# Side-chain chemistry at a minibinder interface with a DUF222 protein

A binder at this site must cover a narrow hydrophobic strip on a helix while accommodating the charged side chains around it. The strip offers nonpolar surface to bury, but burying its charged neighbors is costly unless they find partners. The target is a DUF222 domain-containing protein from Actinomycetes, and the binder is a helical minibinder of 82 residues. Every structure and binding effect described here is predicted by computation, not measured.

Target sequence: MNNVGVVITEAHRAENELGTELLRVADRQLTDHEVHHLAGDLARWSHQHVRALAVTGRRFGLDLDPEPEHDSALRAAVRQKGSELLGRHHTPALLLLRDLRRIHVLAAGVSLDWELLAQAAQAMRDSDLLALTQRCHPQTLRQMRWANAKLKESAPQIVVTG

Starting binder: SGEDRREALRLLRASRAEARALHRRIIALKIAIENVPDKGSEEGHRLRGALRRAERKYNDALEDIAFLKILIAILDWRARNQ

Backbone model:
């Protein structure tokens, strides 16, 4: 596996983590209709990126899983209990800001992985890899920008007044 | 409620136990990888794949631990302010 394959493997791992975290955020925010549905939509982009990285990775000798990672029974139980408690006792507050910070950090890391792949694709004149980065990187930037915008919208109320 | 707190604590204990088991598995996998005669072999590839998966699961368990601590803190704060 050359260094391009290492970056593809890292991007695959990071997109899985981002997609999983977006789904967890969606589940935690059942009463915040915007976050619930939009985080779910954004997670689908990361799952599409995971599949595309796995398919592309085959050209570099990689055997990456094209399917999103599944939660274990324990992880699913933690997620379900979190959703129940936050739905019953939920104060939207600092937990939302924590989740948005995590999404932004994860998306920023994925964005740098796409940049590395775009630079590698240009140097290798690999038009298929470059096209992949041109499709996926803007979606990652939108995930990142959404987290930032939602945080800016929510922070004055939560940090100052709440 | 007290039942909610007890269940969150049970999940926290389970998540901590999972993290400890994964930590031990990671150590064992690293030792096994070091002892593979040909690290480029099918055995070497298999062990490194298992290690990456164990490390991901370990990080997941740590995240769940952190999340459950936040939930318990929320429950405790609300109990003090009722």

Each variant carries one binder mutation and is compared with the template, the best design up to that point.

## The helical face and its rim

A8I, in binder helix 1, leaves the ranking essentially unchanged. Ala8 has no consistent partner, whereas isoleucine reaches the target's Lys81 and Leu85. Elsewhere, binder Glu18 loses contact with target Leu74, and binder Arg78 approaches the like-charged target Arg88. These changes may offset the added packing, and alanine is retained.

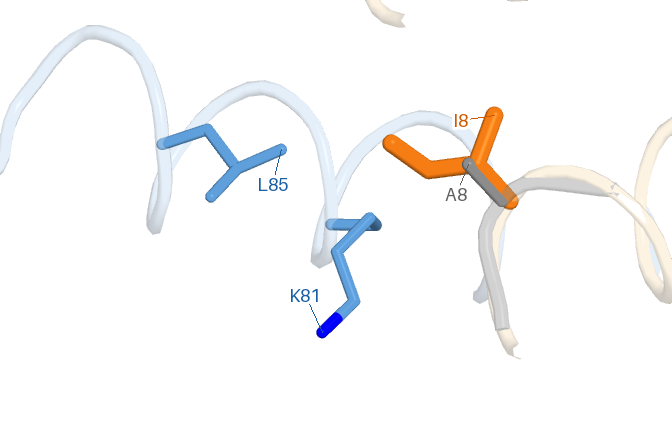
A8I beside target Lys81 and Leu85, with the old binder superposed on the new pose, the old side chain in gray, the new one in orange and target residues in blue. Dashes in these pictures mark polar contacts in a single prediction; the description keeps to bonds found in a majority of the models.

L71K, in helix 2, is predicted to bind far worse. Leu71 rests against the target's Leu85 and Leu86, and with lysine in its place the binder cannot be positioned reliably. The likely cause is the cost of bringing a charged amine into this nonpolar patch.

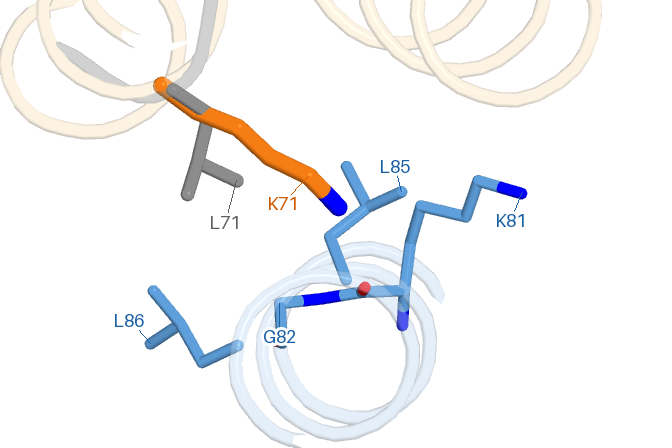
L71K superposed on the earlier design's pose, with target Lys81, Gly82, Leu85 and Leu86.

R56Y, also in helix 2, ranks lower than the template. Arg56 lies against target Glu69 and forms a salt bridge with it. Tyrosine instead contacts and hydrogen-bonds to target Arg13, which apparently does not compensate for the lost ion pair.

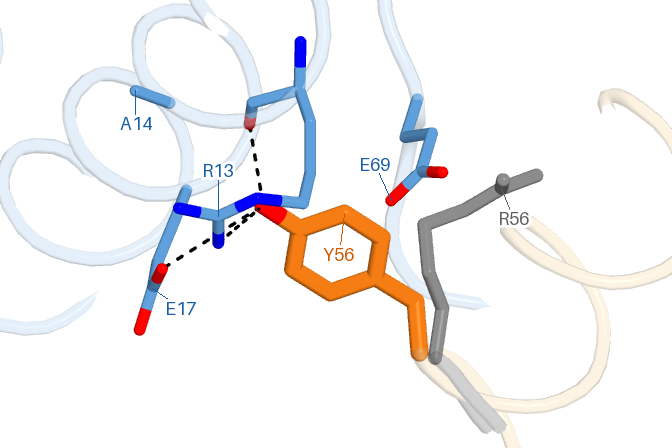
R56Y with target Arg13, Ala14, Glu17 and Glu69.

L11V, in helix 1, is expected to reduce affinity sharply. Leu11 fits against the target's Ala77, Val78 and Lys81, while the valine variant has no dependable binding geometry. Valine is also nonpolar, but it is shorter, β-branched and less suited to a helix, so leucine's reach and shape probably matter.

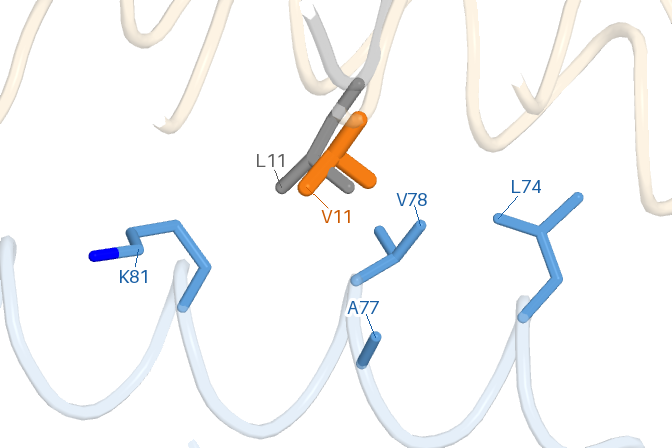
L11V with target Leu74, Ala77, Val78 and Lys81.

D60Q, in helix 2, is favored by the calculation and becomes the template. Asp60 both touches target Arg75 and forms a salt bridge with it; glutamine keeps the contact without the charge pairing. The contacts alone do not explain the gain, although a longer side chain may sit more comfortably beside the arginine.

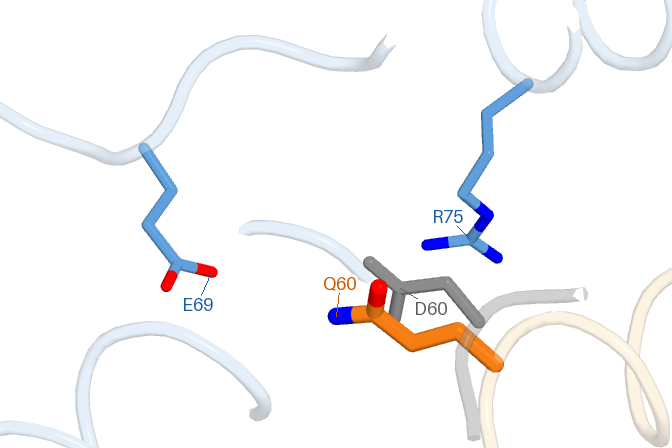
D60Q with target Glu69 and Arg75.

## Along binder helix 2

With G49W, the modelled interaction gets stronger, and the mutation joins D60Q in the template. Gly49 makes no lasting contact. Tryptophan lies across the target loop from Asp63 to Pro66, hydrogen-bonding to Asp63 and to the backbone of Asp63 and Leu64. Its broad ring and polar groups plausibly suit a loop that exposes main-chain atoms.

The binder also shifts. Its Glu42 gains a salt bridge with target Arg58, and its His45 contacts and hydrogen-bonds to the same arginine. In exchange, binder Asp4 loses its salt bridge to target Arg88, and binder Glu63 parts from target Arg98 and Arg102. The benefit may therefore reflect the new placement as well as the ring's own contacts.

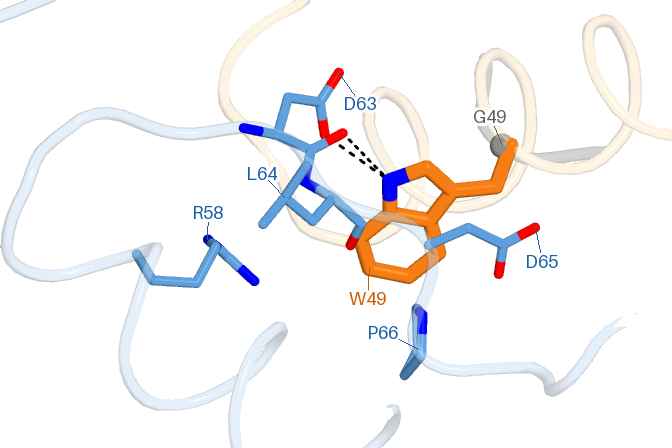
G49W with target Arg58, Asp63, Leu64, Asp65 and Pro66, the old binder superposed on the new pose.

R78P, near the binder's C-terminus, ranks level with the template. Arg78 donates a hydrogen bond to the backbone of target Leu85, whereas proline has no regular partner. Proline usually disrupts helices, so its tolerance suggests that this end of helix 2 contributes little. The template keeps arginine.

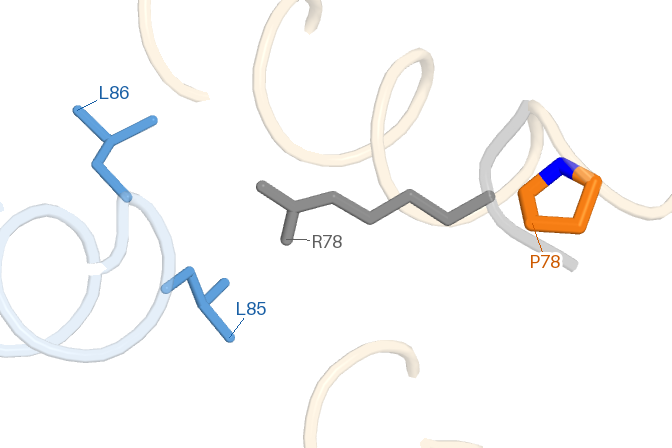
R78P with target Leu85 and Leu86.

The calculation disfavors R52F. Arg52 holds target Asp63 through a salt bridge and a hydrogen bond to its backbone; phenylalanine can supply neither and finds no stable contact. The binder moves, and its Glu42 and His45 release target Arg58. Salt bridges form from binder Asp4 to target Arg88 and from binder Glu63 to target Arg98 and Arg102. This partial return to the earlier contacts suggests that Arg52 helps secure the placement adopted with Trp49.

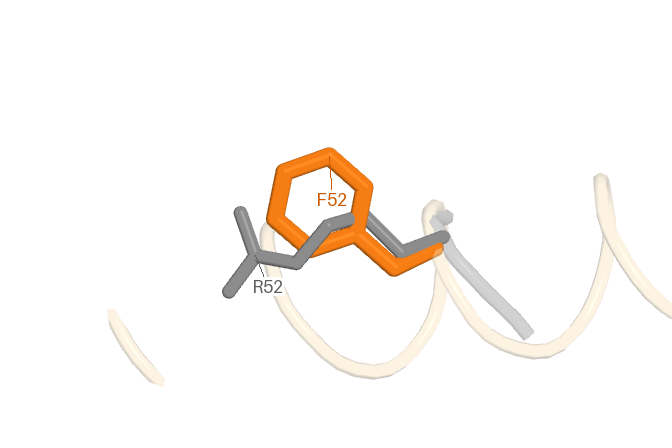
R52F with the old binder superposed on the new pose and no target residue near enough to be drawn.

R78F has no appreciable effect on predicted affinity and is not kept. Like proline, phenylalanine gives up the hydrogen bond to the backbone of target Leu85 without establishing another contact. That bond appears dispensable.

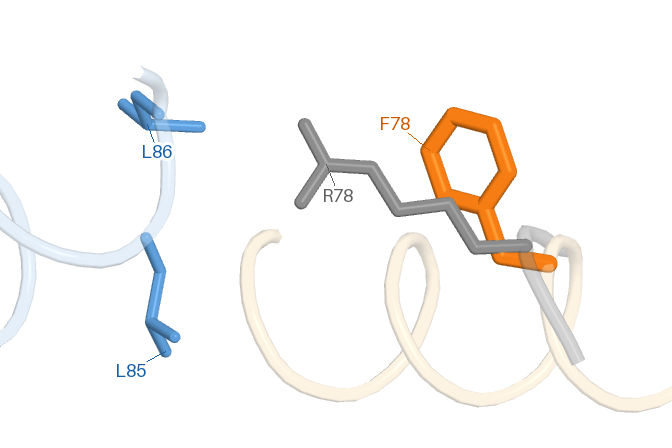
R78F with target Leu85 and Leu86.

## The borders of the interface

E7K, in helix 1, is neither favored nor disfavored. Glu7 rests against target Lys81, without a salt bridge in the current template. Lysine preserves the contact despite bringing like charges together, perhaps because the flexible chains can point their amines toward solvent. Glu7 stays.

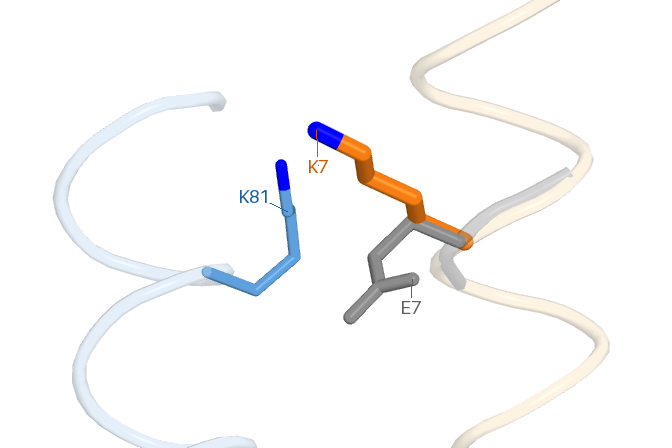
E7K with target Lys81.

A14D, further along helix 1, is predicted to bind about as well as the template, which is retained. Both alanine and aspartate touch target Leu74. Tolerance of a carboxylate beside leucine suggests that this position is partly exposed to water.

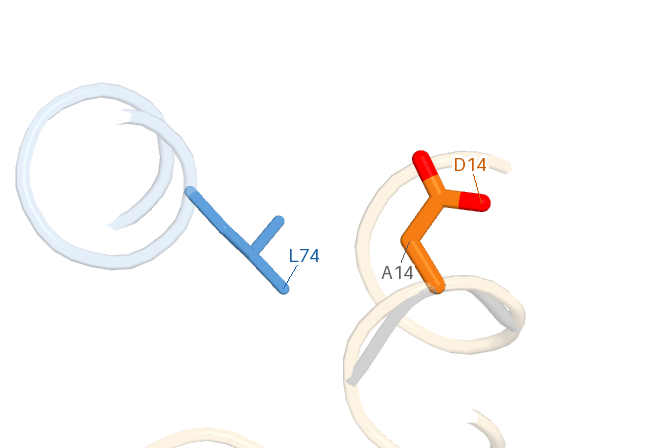
A14D with target Leu74.

Q60E leaves the modelled interaction about as strong as before, and Gln60 remains. Glutamate maintains the contact with target Arg75 and restores a salt bridge. Since glutamine ranks above aspartate and later ties with glutamate, side-chain length or helix preference is a more plausible explanation than charge at this position.

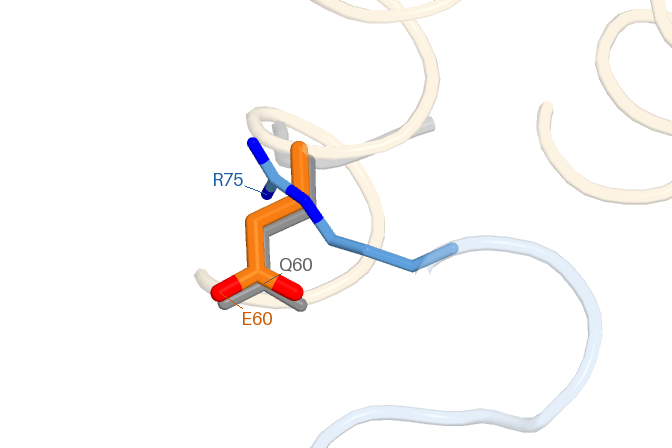
Q60E with target Arg75.

E42N, early in helix 2, is expected to reduce affinity. The salt bridge from Glu42 to target Arg58 gives way to a glancing contact, and binder His45 no longer lies against target Asp63. A neutral amide seems less able to hold this end of the helix near the target.

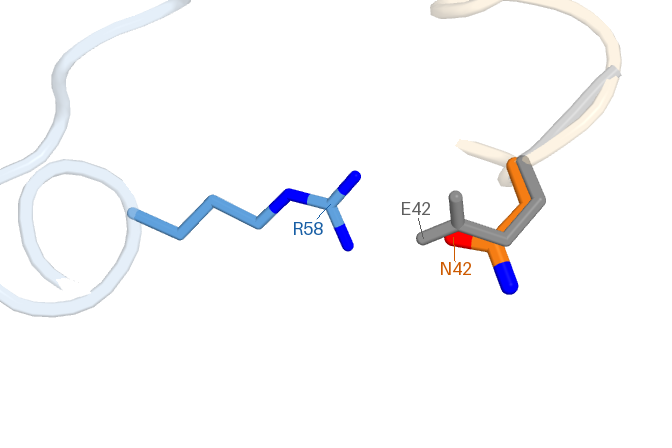
E42N with target Arg58.

## Binder helix 1 opposite the hydrophobic strip

S15A makes little difference to the ranking and is not carried forward. Ser15 only grazes the target's Leu74 and Val78, and alanine just brushes Leu74. The serine hydroxyl thus appears to add little.

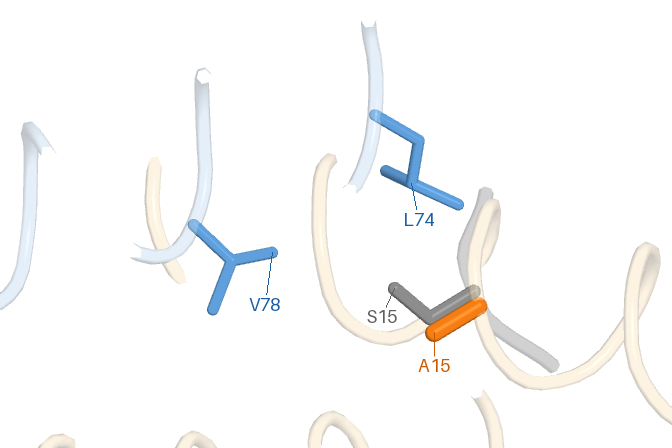
S15A with target Leu74 and Val78.

S15H ranks far lower. Histidine makes full contact with target Leu74 and Val78, which serine scarcely reaches, so added contact is not necessarily a benefit. A bulky, polar ring probably crowds the helices or becomes buried without a hydrogen-bond partner, problems that the small serine and alanine would avoid.

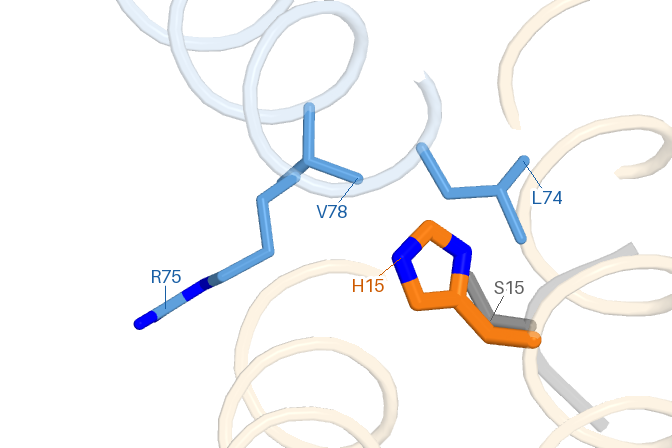
S15H with target Leu74, Arg75 and Val78.

The modelled interaction gets much weaker with L11R. Leucine's seat against target Ala77, Val78 and Lys81 is not replaced by any well-defined arrangement. Arginine would bring a long, positively charged side chain to a largely nonpolar site beside a lysine. Together with L11V, this suggests that position 11 needs both hydrophobicity and a particular shape.

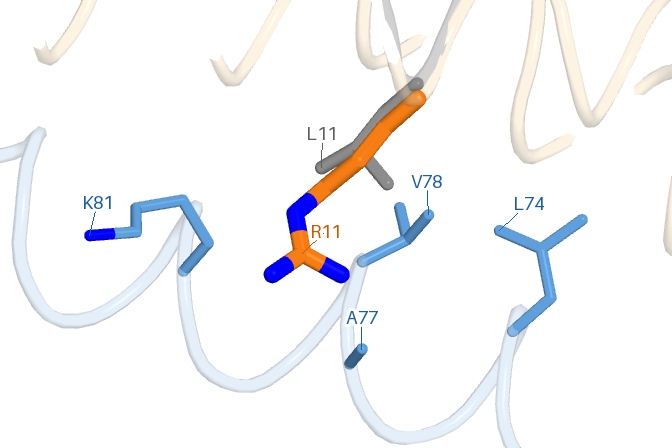
L11R with target Leu74, Ala77, Val78 and Lys81.

## The contact with target Arg58

E42Y is predicted to bind worse. Tyrosine forfeits the salt bridge to target Arg58 and finds no persistent partner. Binder His45 also loses its hydrogen bond to that arginine and its packing against target Arg58 and Asp63. Although aromatic rings can stack on arginine, no such replacement appears here.

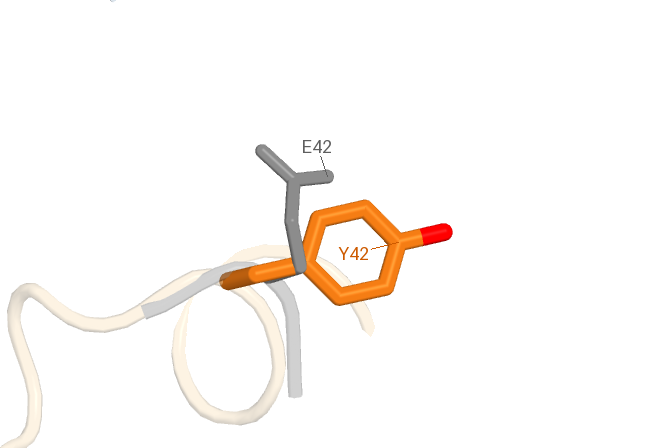
E42Y with the old binder superposed on the new pose and no target residue within drawing distance.

E42D ranks alongside the template, which keeps Glu42. Aspartate preserves the salt bridge with target Arg58 despite its shorter reach. Both acids are accepted while asparagine and tyrosine rank lower, which points to negative charge as the important property.

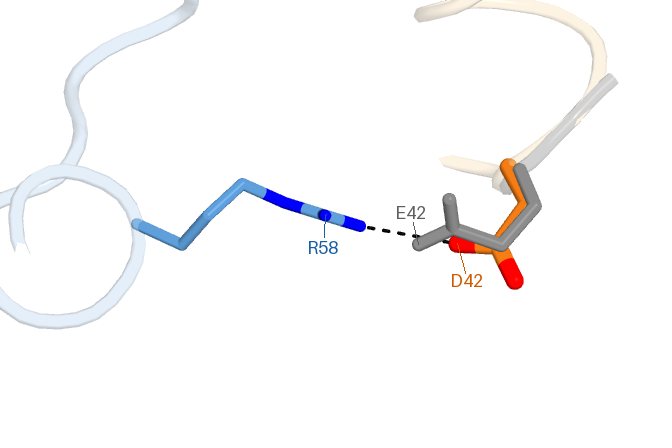
E42D with target Arg58.

## The whole interface

The best design overall carries D60Q and G49W and ranks far higher than the starting binder, with a confidently predicted interface.

Final binder: SGEDRREALRLLRASRAEARALHRRIIALKIAIENVPDKGSEEGHRLRWALRRAERKYNQALEDIAFLKILIAILDWRARNQ

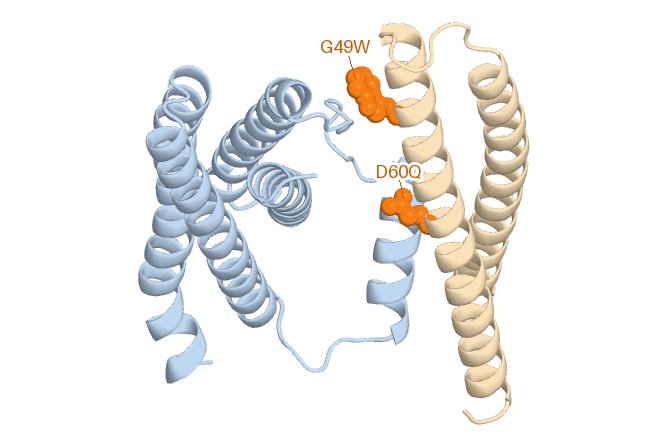
The final complex, with the target in pale blue, the binder in pale orange and the side chains introduced by G49W and D60Q as orange spheres.

On the target's helical strip, the predictions favor well-fitted nonpolar side chains. Binder Leu11 meets target Ala77, Val78 and Lys81, while binder Leu71 meets target Lys81, Leu85 and Leu86. Binder Phe67, Leu68 and Leu75 extend this surface, although no variant tests them. Binder position 15 is best kept small, as serine or alanine.

Along the target's acidic loop, the calculation favors binder Trp49 against the stretch from Asp63 to Pro66, with binder Arg52 and Arg56 paired to target Asp63 and Glu69. The untested binder Arg48 and Arg53 add salt bridges to the same loop. An acid is preferred at binder position 42, opposite target Arg58, and glutamine or glutamate at position 60, beside target Arg75.

Binder positions 7, 8, 14 and 78 tolerate the substitutions tried, without predicted gain. The changes most strongly disfavored are a positive charge at 11 or 71, the shorter valine at 11 and a bulky histidine at 15. Replacing the charged binder residues at 42, 52 or 56 with neutral ones carries a smaller but clear predicted cost.